# Designing a minibinder for a Rhizobium DsbE protein

The target is a DsbE family thiol:disulfide interchange protein from Rhizobium.

Target sequence: MAGRRHPAVDLAPLAGLQAPSLNDQRLDGHIAVVNIFASWCVPCRLEHPALMELAKDPRIKLVGINYKDAPEKAAAFLQENGNPLAAIGIDTTGRSSIDWGVYGVPETFVIDRTGRIVLRHVGPIDEKSLTMDILPVLEENIAAE

Starting binder sequence: SNEEIDKLETPEEVYKLFLEKEKEYGVTGYIPPEFSLEMAGKLTEEQFKIMKKMLKEFIRENQ

Predicted complex (target, then binder):
């Protein structure tokens, strides 16, 4: 997946939140971070503060794909803990996540302004992976403008 | 067995019990392989409390 264009995306929104649905227009032309997550996923909940911190950076677009989850549980999770995601697409069957090569959560992708995947991070984001893996890639791609 | 879970003093104990229950119930993905025992050992107190709560919910839902 790294170095390839992101899969085509046109996913229904997560009801009960004000976040818009996820589609190609949300990704293309941006430095985007796509987080594939579920409310039942233990490390997804544990990484949430790192996502909240990352979302403070206006130079990136942090978005989510809700993987094989009950929409009302996903909405409740984000309402209770804060919503760091600028757009959310639901993938109740997990079929769309397969296009990303994802069979488990969490996974995080960094996408450059041309729509190419420049990083795939499998597993939770913690302070170490954020500082050593994610942020350097983001800064490099922001600067390449 | 909420009371038994509350007596667990370390994140590693909670992590191991979660995996044991996944095997018992035949339900996977809640503790993916990429979330290692080492990572669990580095959880903050707040994260540890979250994982305990999720284990209780997981057990309740699969009994």
């Amino acid at each position: 997946m790294a170095g390839r264009r992101h899969p085509a995306v046109d996913l229904a929104p997560l009801a009960g939140l004000q976040a818009p649905s996820l589609n190609d227009q949300r990704l293309d032309g941006h430095i985007a971070v796509v987080n594939i997550f579920a409310s039942w996923c233990v490390p997804c909940r544990l990484e949430h503060p790192a996502l909240m911190e990352l979302a403070k950076d206006p130079r990136i677009k942090l978005v989510g794909i809700n993987y094989k989850d009950a929409p009302e549980k996903a909405a409740a999770f984000l309402q209770e803990n804060g919503n760091p995601l600028a757009a959310i697409g639901i993938d109740t069957t997990g079929r769309s996540s397969i296009d990303w090569g994802v069979y488990g959560v969490p996974e995080t992708f960094v996408i450059d302004r041309t729509g190419r995947i420049v990083l795939r991070h499998v597993g939770p984001i913690d302070e170490k992976s954020l500082t050593m893996d994610i942020l350097p890639v983001l800064e490099e791609n922001i600067a390449a403008e | 067995s909420n009371e038994e879970i509350d007596k667990l003093e370390t994140p590693e104990e909670v992590y191991k019990l979660f995996l044991e229950k996944e095997k018992e119930y035949g339900v996977t993905g809640y503790i993916p392989p990429e979330f290692s025992l080492e990572m669990a050992g580095k959880l903050t107190e707040e994260q540890f409390k979250i994982m305990k709560k999720m284990l209780k919910e997981f057990i309740r839902e699969n009994q």

All structures and effects described here come from computer prediction, not measurement, and real binding may differ.

## Around the target's V42 and L46

In the binder, F35 rests against the target's P43 and L46, and L43 also touches that L46. What happens with F35→Y/L43→E? The pair is predicted to weaken binding greatly, and the candidate has no reliable placement on the target. Both mutations bring polar groups to a nonpolar patch, where they may give up water without finding a partner. Either could be responsible.

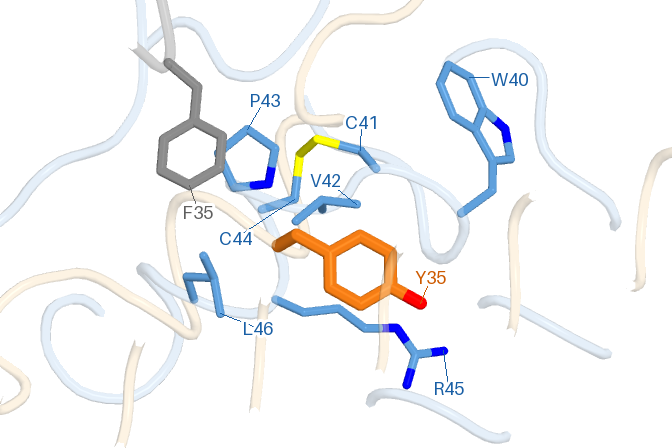
F35→Y laid onto the earlier pose near target V42, P43 and L46, with the old side chain gray, the new one orange and target residues blue. Each close-up shows one of several predicted models, with close polar atoms joined by dashes; some don't hold up in repeat predictions, and the text doesn't count them.

The binder's F18, in its second helix, lies against the target's V42. Does F18→Y, which adds only a hydroxyl, make a difference? Predicted binding becomes much weaker, and the model cannot settle on a bound arrangement. Valine's side chain offers no hydrogen bond, so the hydroxyl may be stranded or may crowd its neighbors.

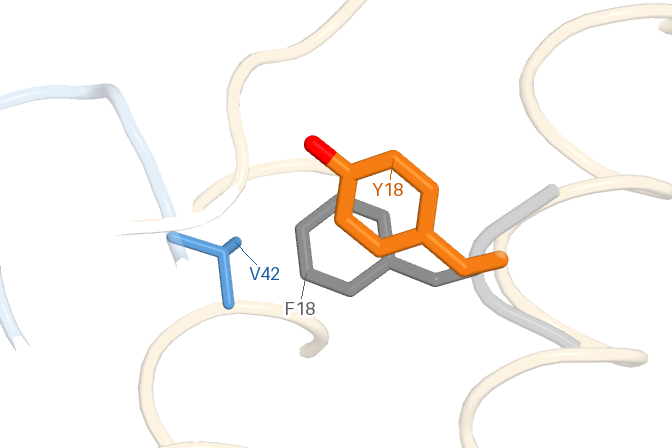
F18→Y laid onto the earlier pose, with target V42.

G29, in a binder loop, only grazes the target's W40. How does G29→N fare? It is predicted to weaken binding sharply, leaving the complex uncertain. So faint a contact hardly explains this. Glycine allows backbone angles and close approaches that other residues find difficult, and the loop may depend on that.

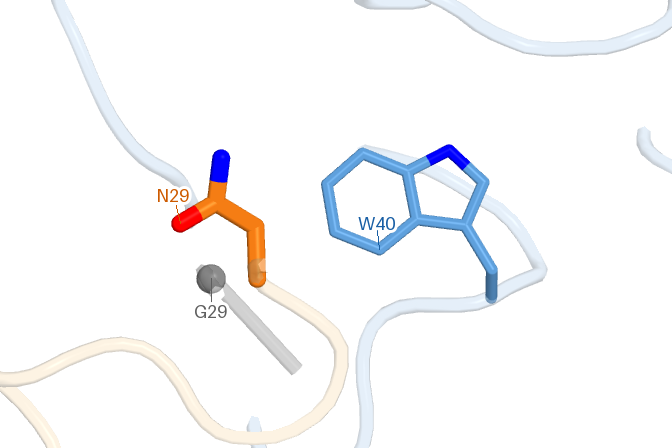
G29→N beside target W40.

The binder's Y25 has no consistent target contact, while M54, in the fourth helix, touches the target's W40, V42 and R45. What comes of Y25→F/M54→A? Binding is expected to be far weaker, with no dependable bound structure. Losing the tyrosine hydroxyl might disturb the binder's own fold, and alanine has less reach than methionine, but this candidate cannot separate the two effects.

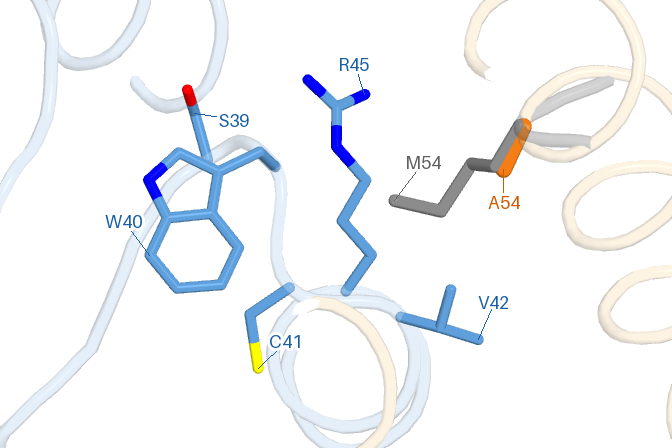
M54→A laid onto the earlier pose near target W40, V42 and R45.

The binder's Q47 touches the target's L46 and hydrogen bonds to its backbone, while F35 covers the target's P43 and L46. Where does F35→I/Q47→Y lead? It leads to a large predicted loss of binding and no trustworthy placement. Isoleucine may not replace the ring's broad face, or tyrosine may be a poor fit where glutamine sat. The starting sequence remains the best design so far.

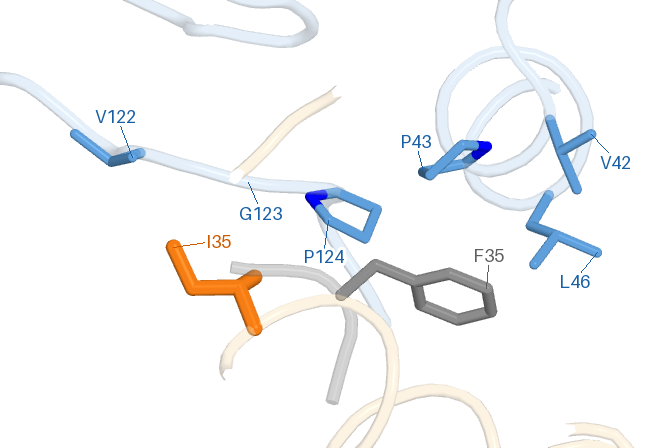
F35→I among target P43, L46 and V122.

## Along the target's P43, V122 and P124

E34, in a binder loop, lies against the target's V122 and G123. What does trimming it with E34→A do? This is predicted to strengthen binding, and the candidate becomes the best design so far. A34 keeps the contact with V122 and gives up G123. The glutamate had no salt bridge to the target, so a small uncharged residue probably sits more easily beside the valine.

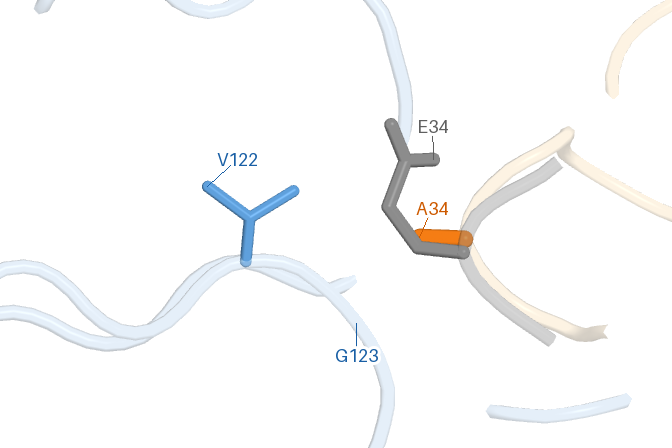
E34→A with target V122 and G123.

With A34 carried forward, the binder's G29 still skims the target's W40, and P32 rests on the target's P43. How does the loop respond to G29→R/P32→A? Modelled binding falls steeply, and the binder's position becomes unclear. Glycine permits unusual turns and proline restricts the backbone, so replacing either could reshape the loop. The earlier result at G29 suggests that losing the glycine may be enough.

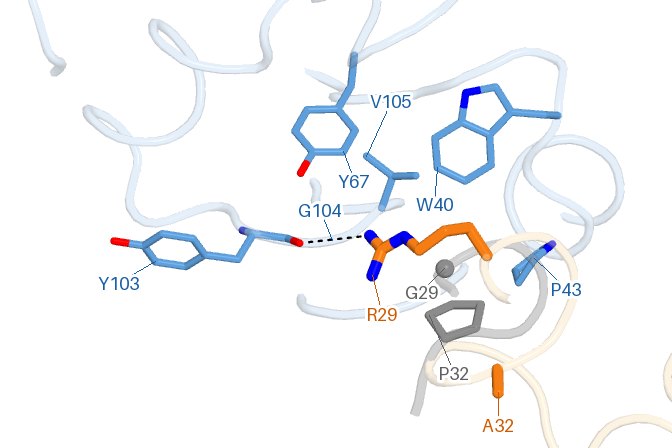
G29→R/P32→A near target W40, P43 and V105.

The binder's M39, in its third helix, touches the target's P124, and F35 sits on the target's P43 and L46. What is the effect of F35→V/M39→R? The prediction is much weaker binding, without a credible bound arrangement. Valine covers less surface than phenylalanine, and arginine brings a charge to a nonpolar contact, though the share of each is unknown.

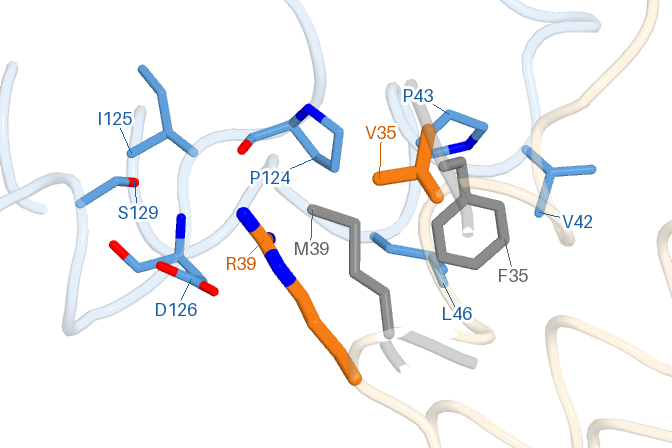
F35→V/M39→R laid onto the earlier pose near target P43, L46 and P124.

## The contacts at V122, R45 and L46

The binder's A34 touches the target's V122, and M54 spans the target's W40, V42 and R45. What follows from A34→S/M54→A? Together they are predicted to strengthen binding, and both pass into the best design so far. S34 stays against V122, while A54 touches only R45. The binder's E57 gains a salt bridge to the target's R45, and the binder's M39 loses contact with the target's P124.

Shortening residue 54 may give the arginine room to meet E57, although neither mutation is tested alone. M54→A also appeared in a much poorer candidate alongside Y25→F, so that loss may have come from Y25→F or from the different residue at 34.

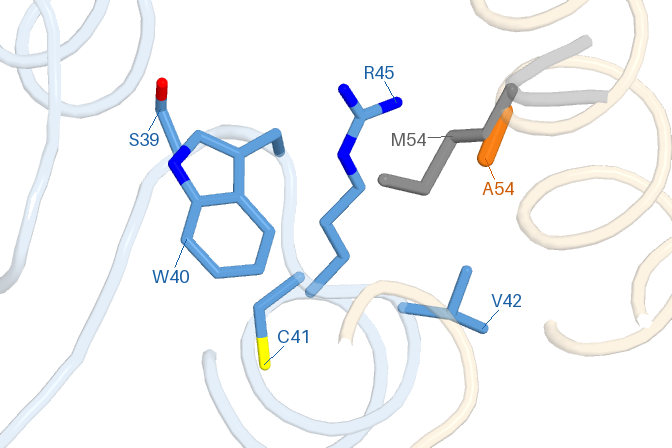
M54→A near target W40, V42 and R45.

Now the binder's S34 touches the target's V122, and Q47 leans on the target's L46 without its original hydrogen bond. How does S34→N/Q47→K compare? It is predicted to weaken binding considerably. N34 touches the target's V122 and G123 and hydrogen bonds to the backbone of the target's P106, while K47 stays against L46. The binder's M39 regains the target's P124, but its I50 loses the target's R45.

These contacts do not readily explain the loss. A larger residue at 34 might shift the binder, or lysine's charge might be unwelcome beside leucine. Either way, a new hydrogen bond does not guarantee a better design.

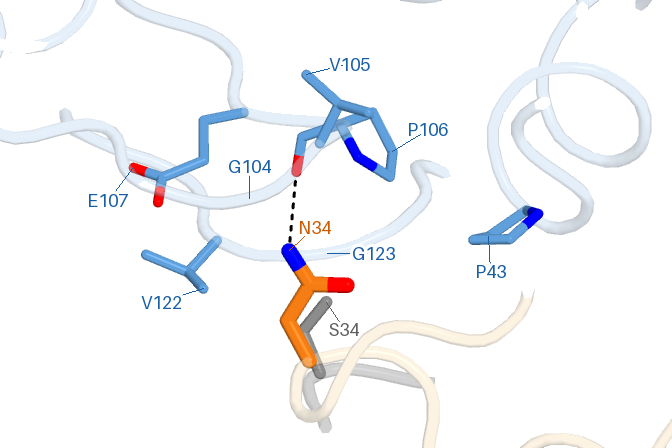
S34→N near target P106, V122 and G123.

The binder's E57, in the fourth helix, forms a salt bridge with the target's R45. What if E57→R reverses the charge? Expected binding drops heavily, and no stable placement emerges. The likely reason is that an attractive pair has become two positive side chains facing each other.

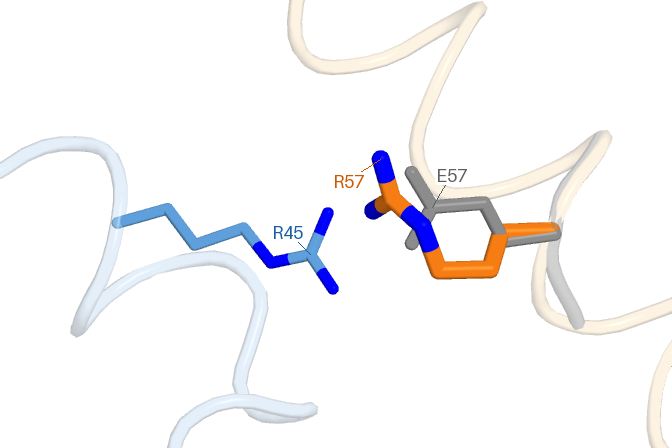
E57→R laid onto the earlier pose, with target R45.

## The surface from W40 to L46

The binder's G29 makes only glancing contact with the target's W40. What does an aromatic ring do here, in G29→F? It is predicted to weaken binding severely, with no convincing complex. Asparagine, arginine (in a paired mutation) and phenylalanine differ widely yet share this result, which suggests a need for glycine's small size or backbone freedom.

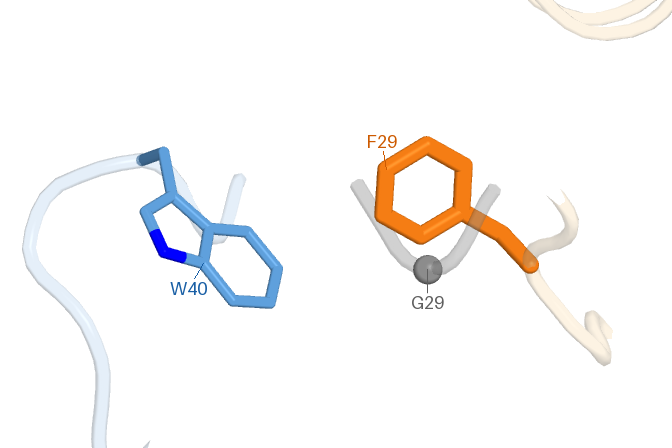
G29→F beside target W40.

Next door, the binder's Y30 lies against the target's W40, and its backbone hydrogen bonds to that of the target's V42. How does Y30→L turn out? Computed binding is far weaker, and the bound position is unresolved. Leucine has the same backbone groups, so the difference probably lies in the ring, whose contact with tryptophan may hold the loop in place for that bond.

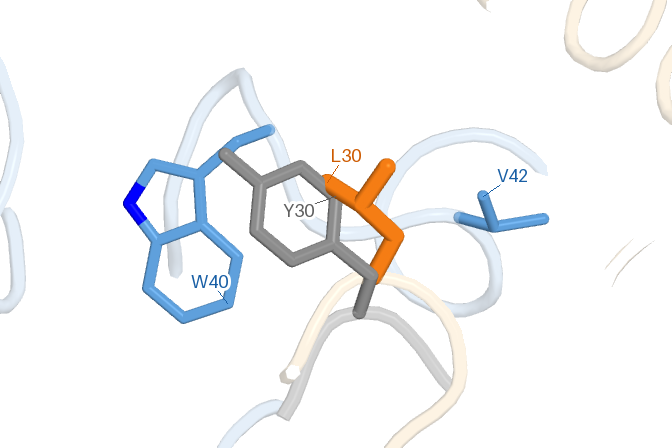
Y30→L with target W40 and V42.

The binder's F18 meets the target's V42, and F35 meets the target's P43 and L46. What happens when F18→M/F35→L swaps both rings for other nonpolar side chains? A large weakening of binding is predicted, and the model finds no clear fit. Being hydrophobic is apparently not enough. At one or both positions, phenylalanine's flat, rigid shape may matter.

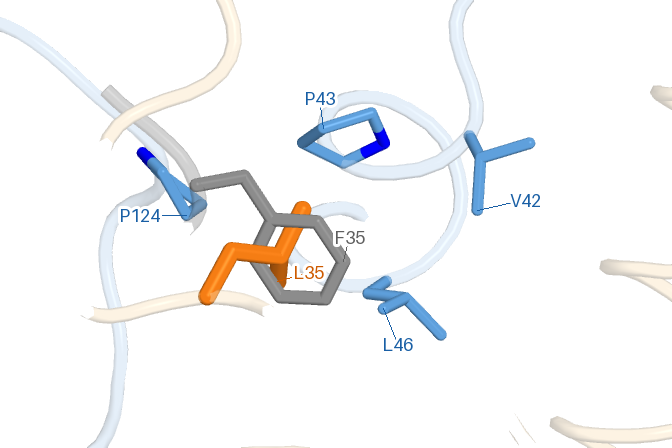
F35→L near target V42, P43 and L46.

The binder's A54 touches the target's R45, while F35 remains on the target's P43 and L46. What results from F35→Y/A54→M, which restores the original methionine? This pair is predicted to weaken binding markedly and gives no reliable complex. The hydroxyl may suit the nonpolar patch poorly, or methionine may obstruct the salt bridge to R45. Methionine was tolerated in earlier designs, which casts more suspicion on the tyrosine without settling the matter.

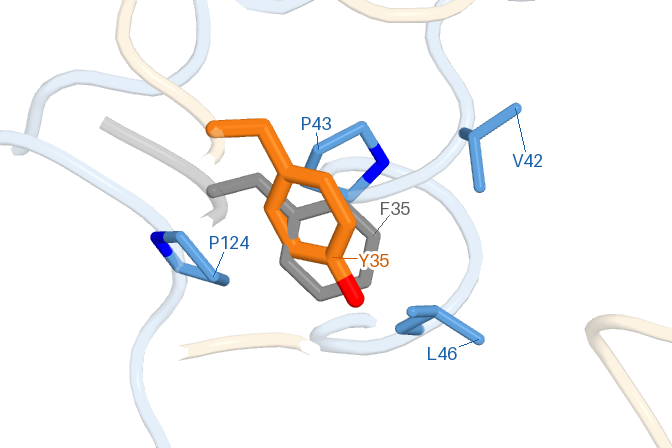
F35→Y near target V42, P43 and L46.

The binder's Q47 rests against the target's L46. What does Q47→H do on its own? Predicted binding is much poorer, and the placement is again uncertain. The contacts offer no clear cause. Tyrosine and lysine here also belonged to much poorer candidates, so glutamine's mix of flexibility and neutral polarity may be hard to replace.

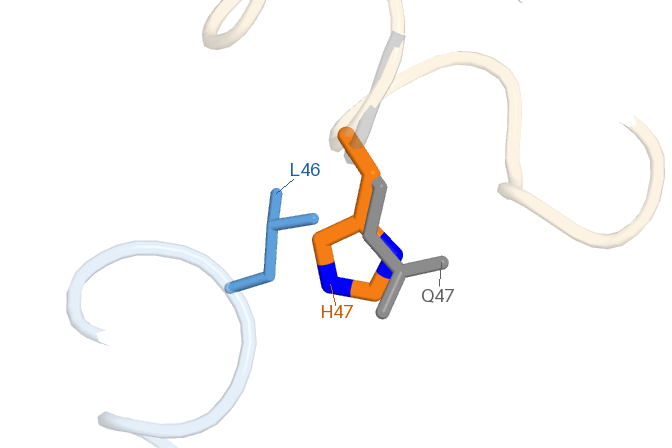
Q47→H laid onto the earlier pose, with target L46.

## What this target wants from a binder

The best design overall carries E34→S/M54→A relative to the start. It is predicted to bind far more strongly than the starting sequence, and its interface is modelled with confidence.

Final binder sequence: SNEEIDKLETPEEVYKLFLEKEKEYGVTGYIPPSFSLEMAGKLTEEQFKIMKKALKEFIRENQ

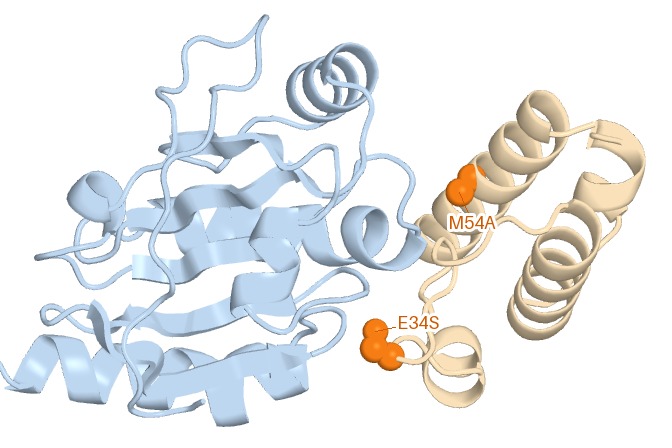
The final complex, with the target pale blue, the binder pale orange and the side chains that differ from the start as orange spheres.

The predictions favor close nonpolar cover for the target's V42, P43 and L46. The binder's F18, I31 and M51 meet V42, its P32 and F35 meet P43, and its F35, L43, Q47 and I50 surround L46. Phenylalanine is preferred to tyrosine at 18, and glutamine to histidine at 47. Every candidate replacing F35 fares much worse, though each also carries another mutation.

At the target's W40, the predictions favor the binder's aromatic Y30, with its backbone bond to the target's V42, and a glycine just before it. Beside the target's V122, they favor a small uncharged residue, alanine or serine, at binder position 34. The target's R45 and K73 pair with the binder's acidic E57 and E61, and the best design has a small alanine at 54 next to R45.

The changes to avoid, by these predictions, are a side chain at binder position 29, loss of the ring at 30, a positive charge facing the target's R45, and added hydroxyls or charges against the nonpolar patch around V42, P43 and L46.